# Side-chain swaps in a nanobody against a Rap1a/Tai family immunity protein

The target was a Rap1a/Tai family immunity protein from an unclassified Mesorhizobium, and the binder was a nanobody of 114 residues.

Target sequence: MQIHAWRKSICLALMLSATPANSQNIVAFITGNDLNDFCMQSPIQVFGYLEGLVDGEVFEPQHYCLPEGVQIRQLKEVTCRFLQDHPESRQQPAPSLVRMSFRAAWPCP

Starting nanobody: QVQLVESGGGLVQVGGSLRLSCVVSGSTFSNKYIGWYRQAPGKRREMVADINPYNITAYAGSVKGRFTISRDNAKKTSYLQMNNVKPEDTGVYYCRLWDSDSYWGQGTQVTVSS

Computed backbone of the complex, before any changes:
């Protein structure tokens, strides 16, 4: 008894009262695979991505602990090496891989 | 109340193995970071291993290749498998659960003897 009973009359009324599953909509534009491709083919895009991620997280201090005076080039090198070393995880959202790369390079106290 | 209870610490010989457990109650678990830290007498507490909600791991350089962090979301438990232990691994091991808030266990002592 499939979706076909749905098309009759009562199904349209249910569409007006549909309650979404109480899940959060999470939008992740790029994965570790996408970012790894940037590391290999378009390094300038990695800089922009990392600057946006780090600046966007300035009020979330628990994700990583960047050292004072760190340079964006260091962040790119750390990120790209981590992506190269973890092909099994690249399908995950890029921010989760980037955050762990920073935590591995600079362990928080 | 959120509680983190470490267990499995004790005396272990150099080159031996030990498995630590951290059981979490009173909080959601699967959507949070969990990690292991250690503190030797007279030293600062240091990160040993982290695992995030996507099972991505990170290790301190001093333990990489010897220690393995894992999590079991159904049991709200993290494990730290310590292999080929060295005298410098001696200390109190703490687990930590966090996202925006941070919770710590009371610690379990690991002592590596020759």
């Amino acid at each position: 008894m499939q979706i076909h009973a749905w098309r009759k009359s009562i199904c349209l009324a249910l569409m007006l009262s549909a309650t979404p599953a109480n899940s959060q909509n999470i939008v992740a534009f790029i994965t570790g695979n996408d970012l790894n491709d940037f590391c290999m083919q378009s390094p300038i895009q990695v800089f922009g991505y990392l600057e946006g991620l780090v600046d966007g997280e300035v009020f979330e201090p628990q994700h990583y602990c960047l050292p004072e005076g760190v340079q964006i080039r260091q962040l790119k090198e750390v990120t790209c090496r981590f992506l190269q070393d973890h092909p099994e995880s690249r399908q995950q959202p890029a921010p989760s891989l980037v955050r762990m790369s920073f935590r591995a390079a600079w362990p928080c106290p | 109340q959120v509680q983190l209870v470490e267990s499995g610490g004790g005396l272990v010989q150099v080159g031996g193995s030990l498995r630590l457990s951290c059981v979490v109650s009173g909080s959601t678990f699967s959507n949070k970071y969990i990690g292991w830290y250690r503190q030797a007498p007279g030293k600062r507490r240091e990160m040993v291993a982290d695992i995030n909600p996507y099972n991505i791991t990170a290790y301190a350089g001093s333990v990489k290749g010897r220690f393995t962090i894992s999590r079991d979301n159904a049991k709200k438990t993290s494990y730290l498998q310590m292999n080929n232990v060295k005298p410098e691994d001696t200390g109190v091991y703490y687990c930590r659960l966090w996202d925006s808030d941070s919770y710590w266990g009371q610690g379990t002592q690991v002592t590596v003897s020759s």

Residues are numbered sequentially along each chain, not by an antibody scheme. The site comprised a helical surface of the target, including F82, S96, L97, M100 and R103, and the loops around it. All structures and binding outcomes were predictions drawn from modelled interfaces, and none was measured. Each mutant was compared with the baseline, the best design up to that point, which was initially the starting nanobody.

## D50E + Y54Q + I56H

Per the model, D50E + Y54Q + I56H probably impaired recognition of the target. All three swaps lay in CDR2, where D50 had formed a salt bridge with target R103, Y54 had rested on target Q92, P93 and S96, and I56 had lain against target F82, Q92, S96, L97 and M100. The mutant could not be placed reliably, and no single swap could be blamed.

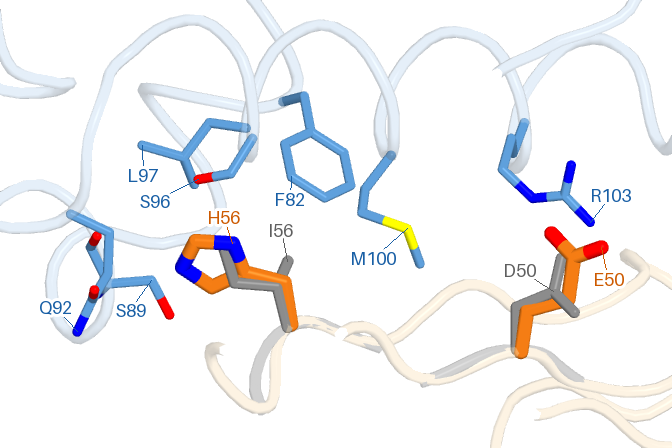
I56H and D50E overlaid on the baseline pose near target F82, M100 and R103, with old side chains gray, new ones orange and target residues blue. Only one of the repeated predictions is pictured each time, with dashes for its possible hydrogen bonds; a bond that most other predictions lack is treated as absent in the text.

## I56Y

With I56Y, the predicted hold of the binder on the target loosened. The model found no dependable pose. Since this swap was made alone, it suggested that a large aromatic ring fitted poorly where isoleucine had met target F82, L97 and M100.

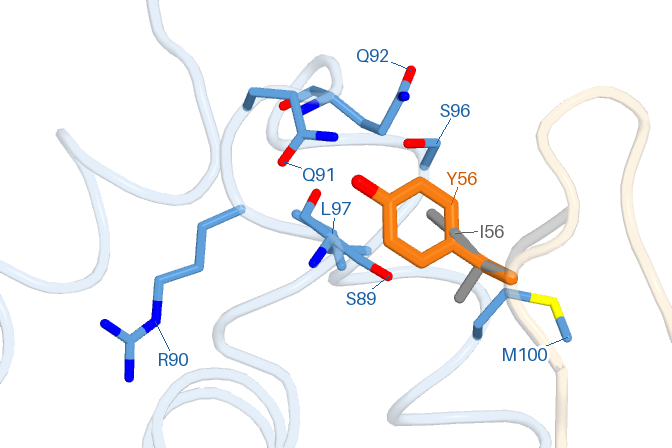
I56Y overlaid on the baseline pose near target Q92, L97 and M100.

## D50I + T57D

With D50I + T57D, the binder was predicted to grip the target worse. Isoleucine could not replace the salt bridge to target R103, while aspartate put a charge where T57 of CDR2 had grazed target F82 and M100. Either might explain the uncertain placement.

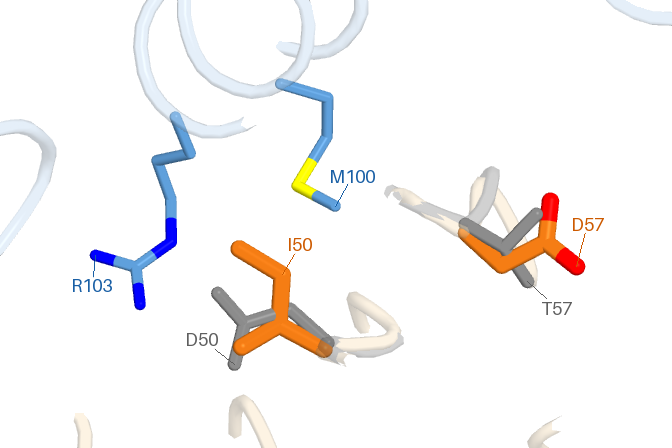
D50I and T57D overlaid on the baseline pose near target M100 and R103.

## Y54W

The Y54W mutation compromised predicted affinity for the target and left the pose unresolved. Tryptophan is also aromatic, but it may have been too broad for the surface that tyrosine covered on target Q92, P93 and S96.

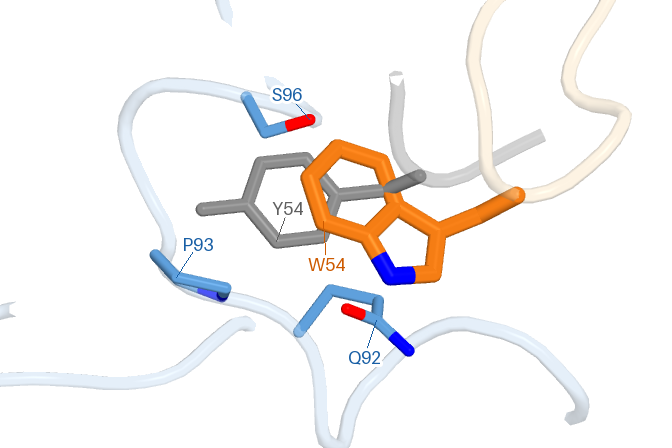
Y54W beside target Q92, P93 and S96.

## I51T + Y54R + Y59D

Per the model, I51T + Y54R + Y59D probably weakened recognition of the target. Within CDR2, I51 had only brushed target M100 and Y59 had made no lasting contact, so the ring of Y54 over target P93 was the most obvious loss. With no trustworthy pose, effects of the other swaps on the loop could not be excluded.

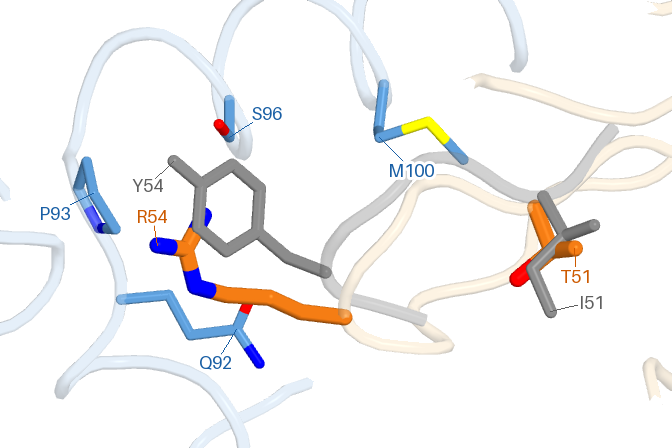
Y54R and I51T near target Q92, P93, S96 and M100.

## D50H

With D50H, the modelled hold on the target loosened. No convincing complex emerged. Histidine lacks the negative charge that had paired with target R103, so this lone swap pointed to the value of that salt bridge.

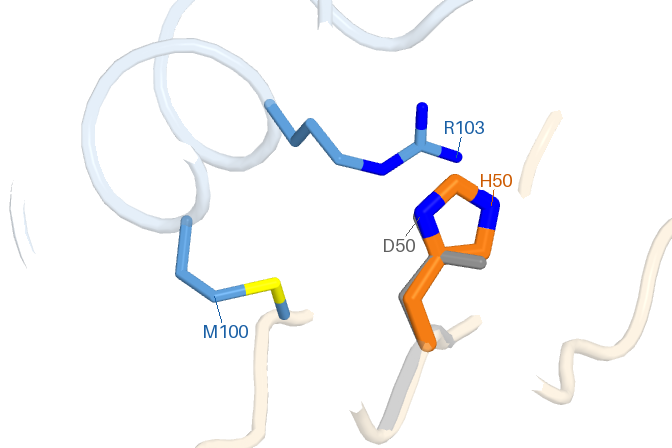
D50H overlaid on the baseline pose near target M100 and R103.

## I56V + T57V

With I56V + T57V, the binder was predicted to grip the target far better. V56 kept contact with target F82, Q92, L97 and M100, and exchanged target S96 for S89. Where T57 had scarcely met the target, V57 made a backbone hydrogen bond to target H86.

Elsewhere, binder D50 settled against target M100, and binder N52 and R96 gained hydrogen bonds to the backbone of target S96 and C108, respectively. Binder A58 left target A104. A valine side chain cannot form hydrogen bonds, so these changes suggested a reseating of the binder, although neither swap could be credited alone. Both were carried into the new baseline.

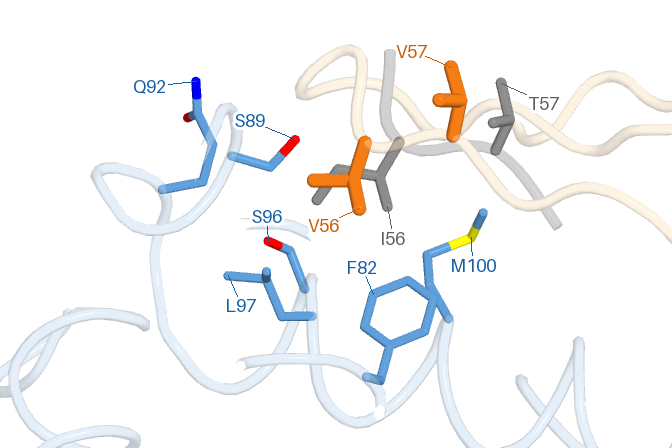
I56V and T57V near target F82, S89, L97 and M100.

## Y54R + N55L

The Y54R + N55L mutation severely compromised predicted affinity, and the binding mode became uncertain. N55 in CDR2 had only skimmed target S89, whereas Y54 had covered target Q92, P93 and S96. A flexible, charged arginine was plausibly a poor substitute for that ring, though it was never tested alone.

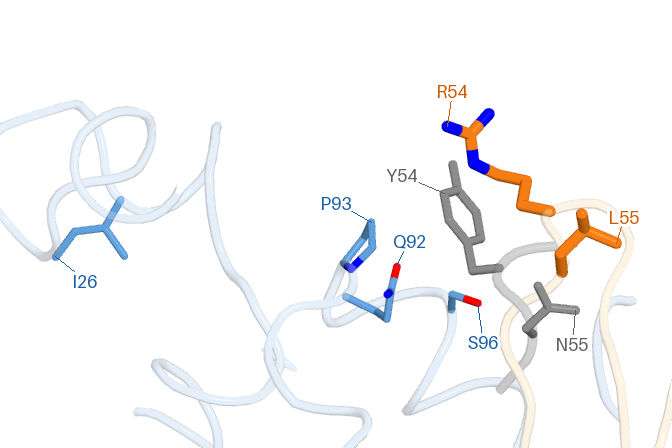
Y54R and N55L near target I26, Q92, P93 and S96.

## N52T + V57T

Per the model, N52T + V57T probably impaired recognition greatly. N52 in CDR2 had touched target M100 and hydrogen-bonded to the backbone of target S96, while V57 had bonded to target H86. No pose was secure. Threonine may have fitted badly at position 52, or its return at position 57 may have undone the earlier reseating.

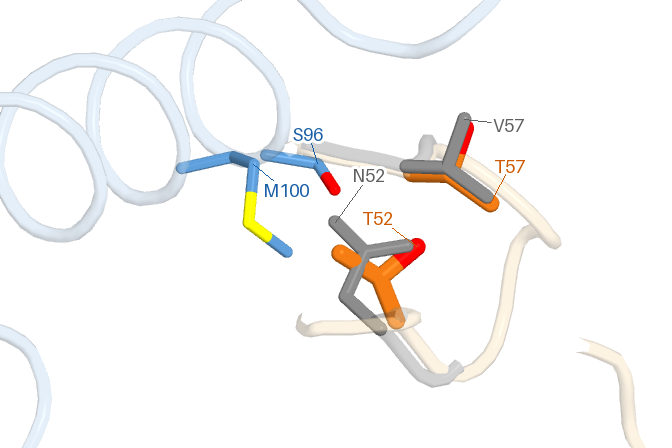
N52T and V57T near target S96 and M100.

## Y33V + R96G

With Y33V + R96G, the computed hold on the target loosened sharply. Y33 in CDR1 had lain against target M100 and R103, and R96 in CDR3 had hydrogen-bonded to the backbone of target C108 and P109. Both replacements were probably too short to reach these partners, and the model could not settle on a pose.

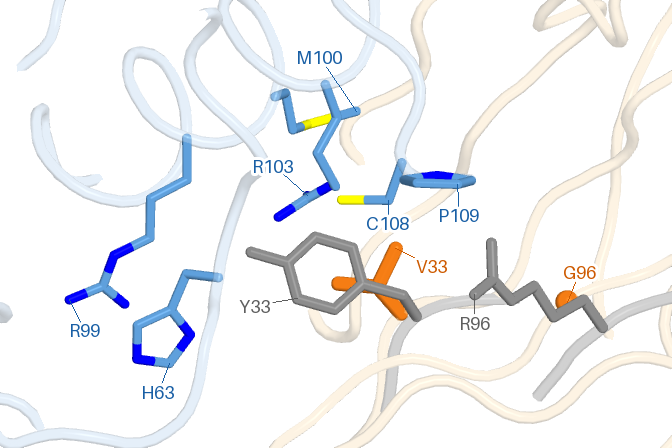
Y33V and R96G near target M100, R103, C108 and P109.

## D50H + Y54F + V56L

With D50H + Y54F + V56L, the binder was expected to grip the target far worse. It had no reliable placement. Histidine again removed the charge facing target R103, which had been unfavourable by itself. The cost of losing the hydroxyl at position 54, or of leucine near target F82 and L97, therefore remained unknown.

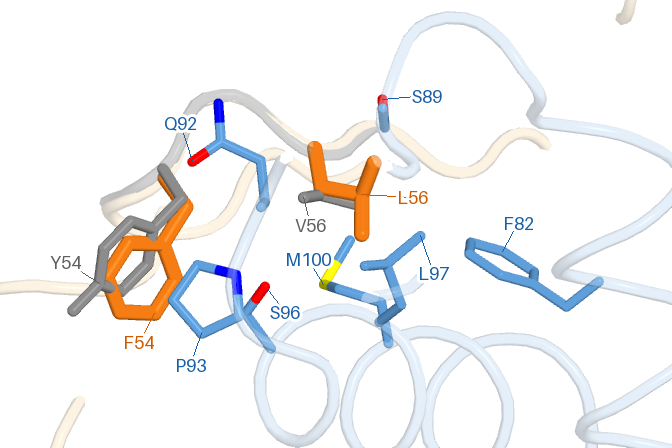
V56L and Y54F overlaid on the baseline pose near target F82, P93 and L97.

## D50W + V57H

The D50W + V57H mutation greatly reduced predicted affinity. Tryptophan replaced a small acid beside target M100 and R103 with a bulky neutral ring, and histidine altered the residue whose backbone had bonded to target H86. Lost charge pairing and crowding were both possible reasons why no credible pose was found.

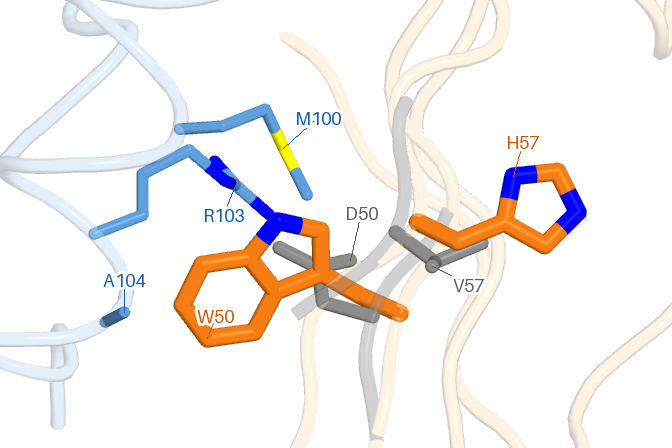
D50W and V57H overlaid on the baseline pose near target M100, R103 and A104.

## V56T + W98K + S100H

Per the model, V56T + W98K + S100H probably impaired recognition severely, leaving the complex ill defined. Threonine brought a hydroxyl to the largely nonpolar patch at target F82, L97 and M100. In CDR3, W98 had leaned on target R103 and C108, and S100 on target P61. Lysine at position 98 may have repelled that arginine, but the effects were not separated.

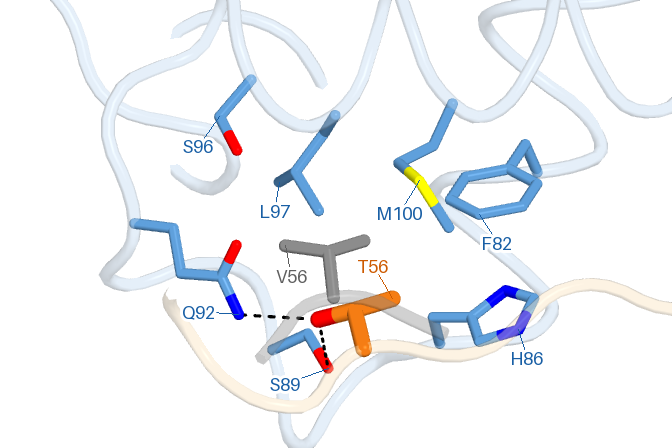
V56T near target F82, L97 and M100.

## Y33M + D50E

With Y33M + D50E, the predicted hold on the target loosened. M33 still met target M100 and R103, and E50 kept the salt bridge but lost contact with target M100. Binder V57 lost its bond to target H86, binder R96 and W98 both parted from target C108, and binder A58 returned to target A104. This partly reversed the earlier reseating, suggesting that side-chain shape mattered even when charge was conserved.

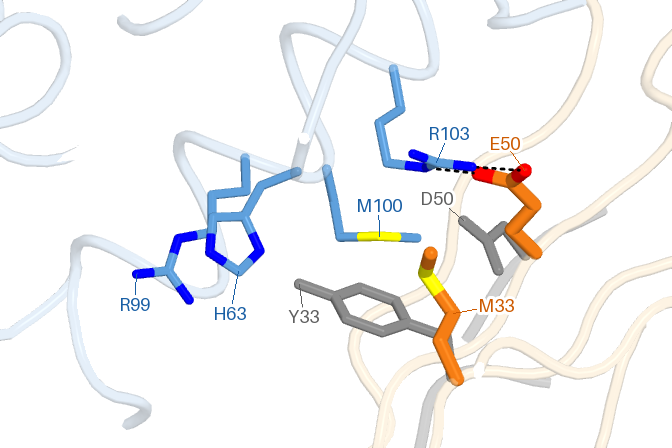
Y33M and D50E near target H63, R99, M100 and R103.

## Y33F + R96K + S100D

With Y33F + R96K + S100D, the binder was predicted to grip the target far worse. Phenylalanine kept a ring for target M100 and R103 but lacked the hydroxyl. Lysine offered fewer hydrogen-bond donors to target C108 and P109, and aspartate added charge near target P61. The pose was too uncertain to show which mattered.

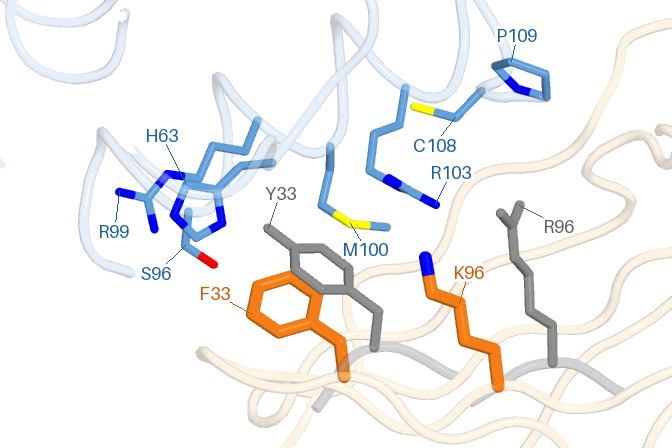
Y33F and R96K near target M100, R103, C108 and P109.

## D99G

The D99G mutation boosted predicted affinity for the target. D99 in CDR3 had only grazed target Q62 and H63, glycine made no persistent contact, and binder S100 left target P61. The contacts thus did not explain the gain, although glycine may have eased the loop's conformation. G99 joined the baseline.

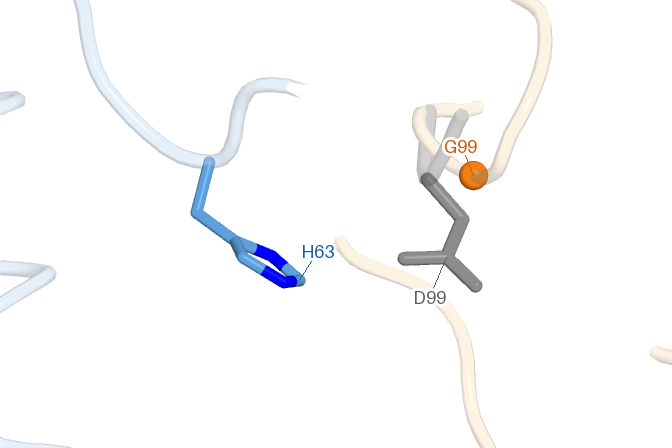
D99G beside target H63.

## N31D + Y33K + R96M

Per the model, N31D + Y33K + R96M probably damaged recognition greatly, and no firm pose remained. N31 in CDR1 had been at the fringe, near target Q24. More plausibly, lysine at position 33 put an unwelcome positive charge by target R103, or methionine failed to replace the hydrogen bond from binder R96 to the backbone of target P109.

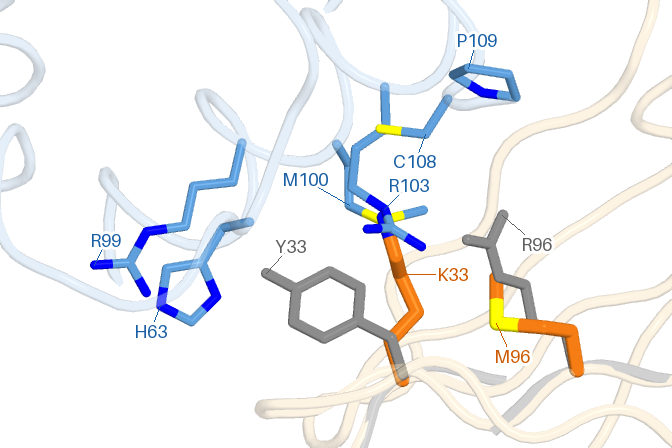
Y33K and R96M overlaid on the baseline pose near target M100, R103 and P109.

## N52D + V56I + W98D

With N52D + V56I + W98D, the modelled hold on the target tightened. D52 stayed against target M100 but lost the bond to the backbone of target S96. I56 kept the contacts of valine and added target S96. D98 gave up the tryptophan's contact with target C108 and its bond to the backbone of target Q62, forming instead a salt bridge with target R103. Binder Y33 also gained target H63, and framework M47 gained target A104.

Better charge pairing around target R103 was a plausible cause, though no swap was isolated. The return of isoleucine also suggested that valine at position 56 had not been essential to the earlier gain. All three swaps were kept.

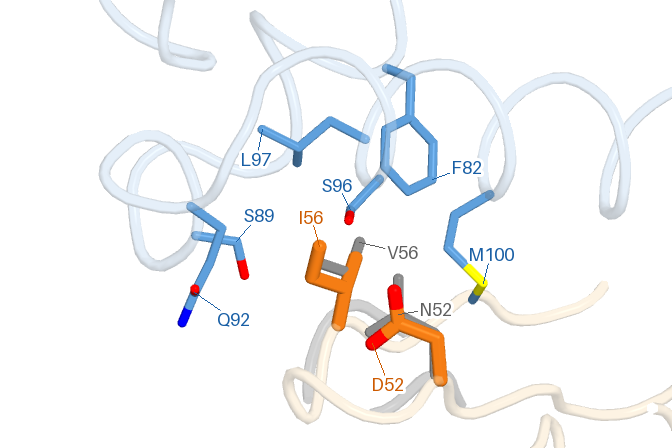
V56I and N52D near target F82, S96, L97 and M100.

## What the predictions favoured

The best design overall carried N52D, T57V, W98D and D99G. It was predicted to bind far better than the starting nanobody, with a confidently modelled interface.

Final nanobody: QVQLVESGGGLVQVGGSLRLSCVVSGSTFSNKYIGWYRQAPGKRREMVADIDPYNIVAYAGSVKGRFTISRDNAKKTSYLQMNNVKPEDTGVYYCRLDGSDSYWGQGTQVTVSS

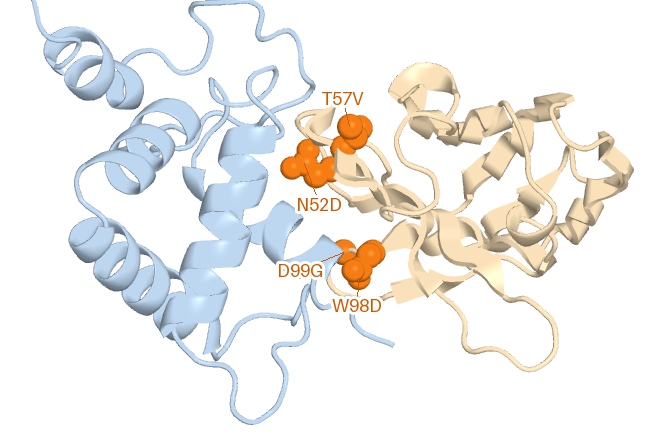
The final complex, with the target pale blue, the binder pale orange and side chains that differ from the start as orange spheres.

The predictions favoured acidic side chains facing target R103, supplied by binder D50 and D98. Against target F82, L97 and M100, they favoured isoleucine or valine at binder position 56, next to a valine at 57 whose backbone bonded to target H86. The best designs kept binder Y54 over target P93, Y33 against target M100 and R103, and R96 bonded to the target backbone at C108 and P109, although positions 33 and 96 were only changed in combination. Binder position 52 accepted asparagine or aspartate against target M100, and glycine was preferred to aspartate at binder position 99.

The clearest things to avoid were larger aromatic side chains at binder positions 54 and 56, and loss of the acid at position 50. On weaker evidence from combined swaps, the predictions also disfavoured lysine at binder positions 33 and 98, near target R103.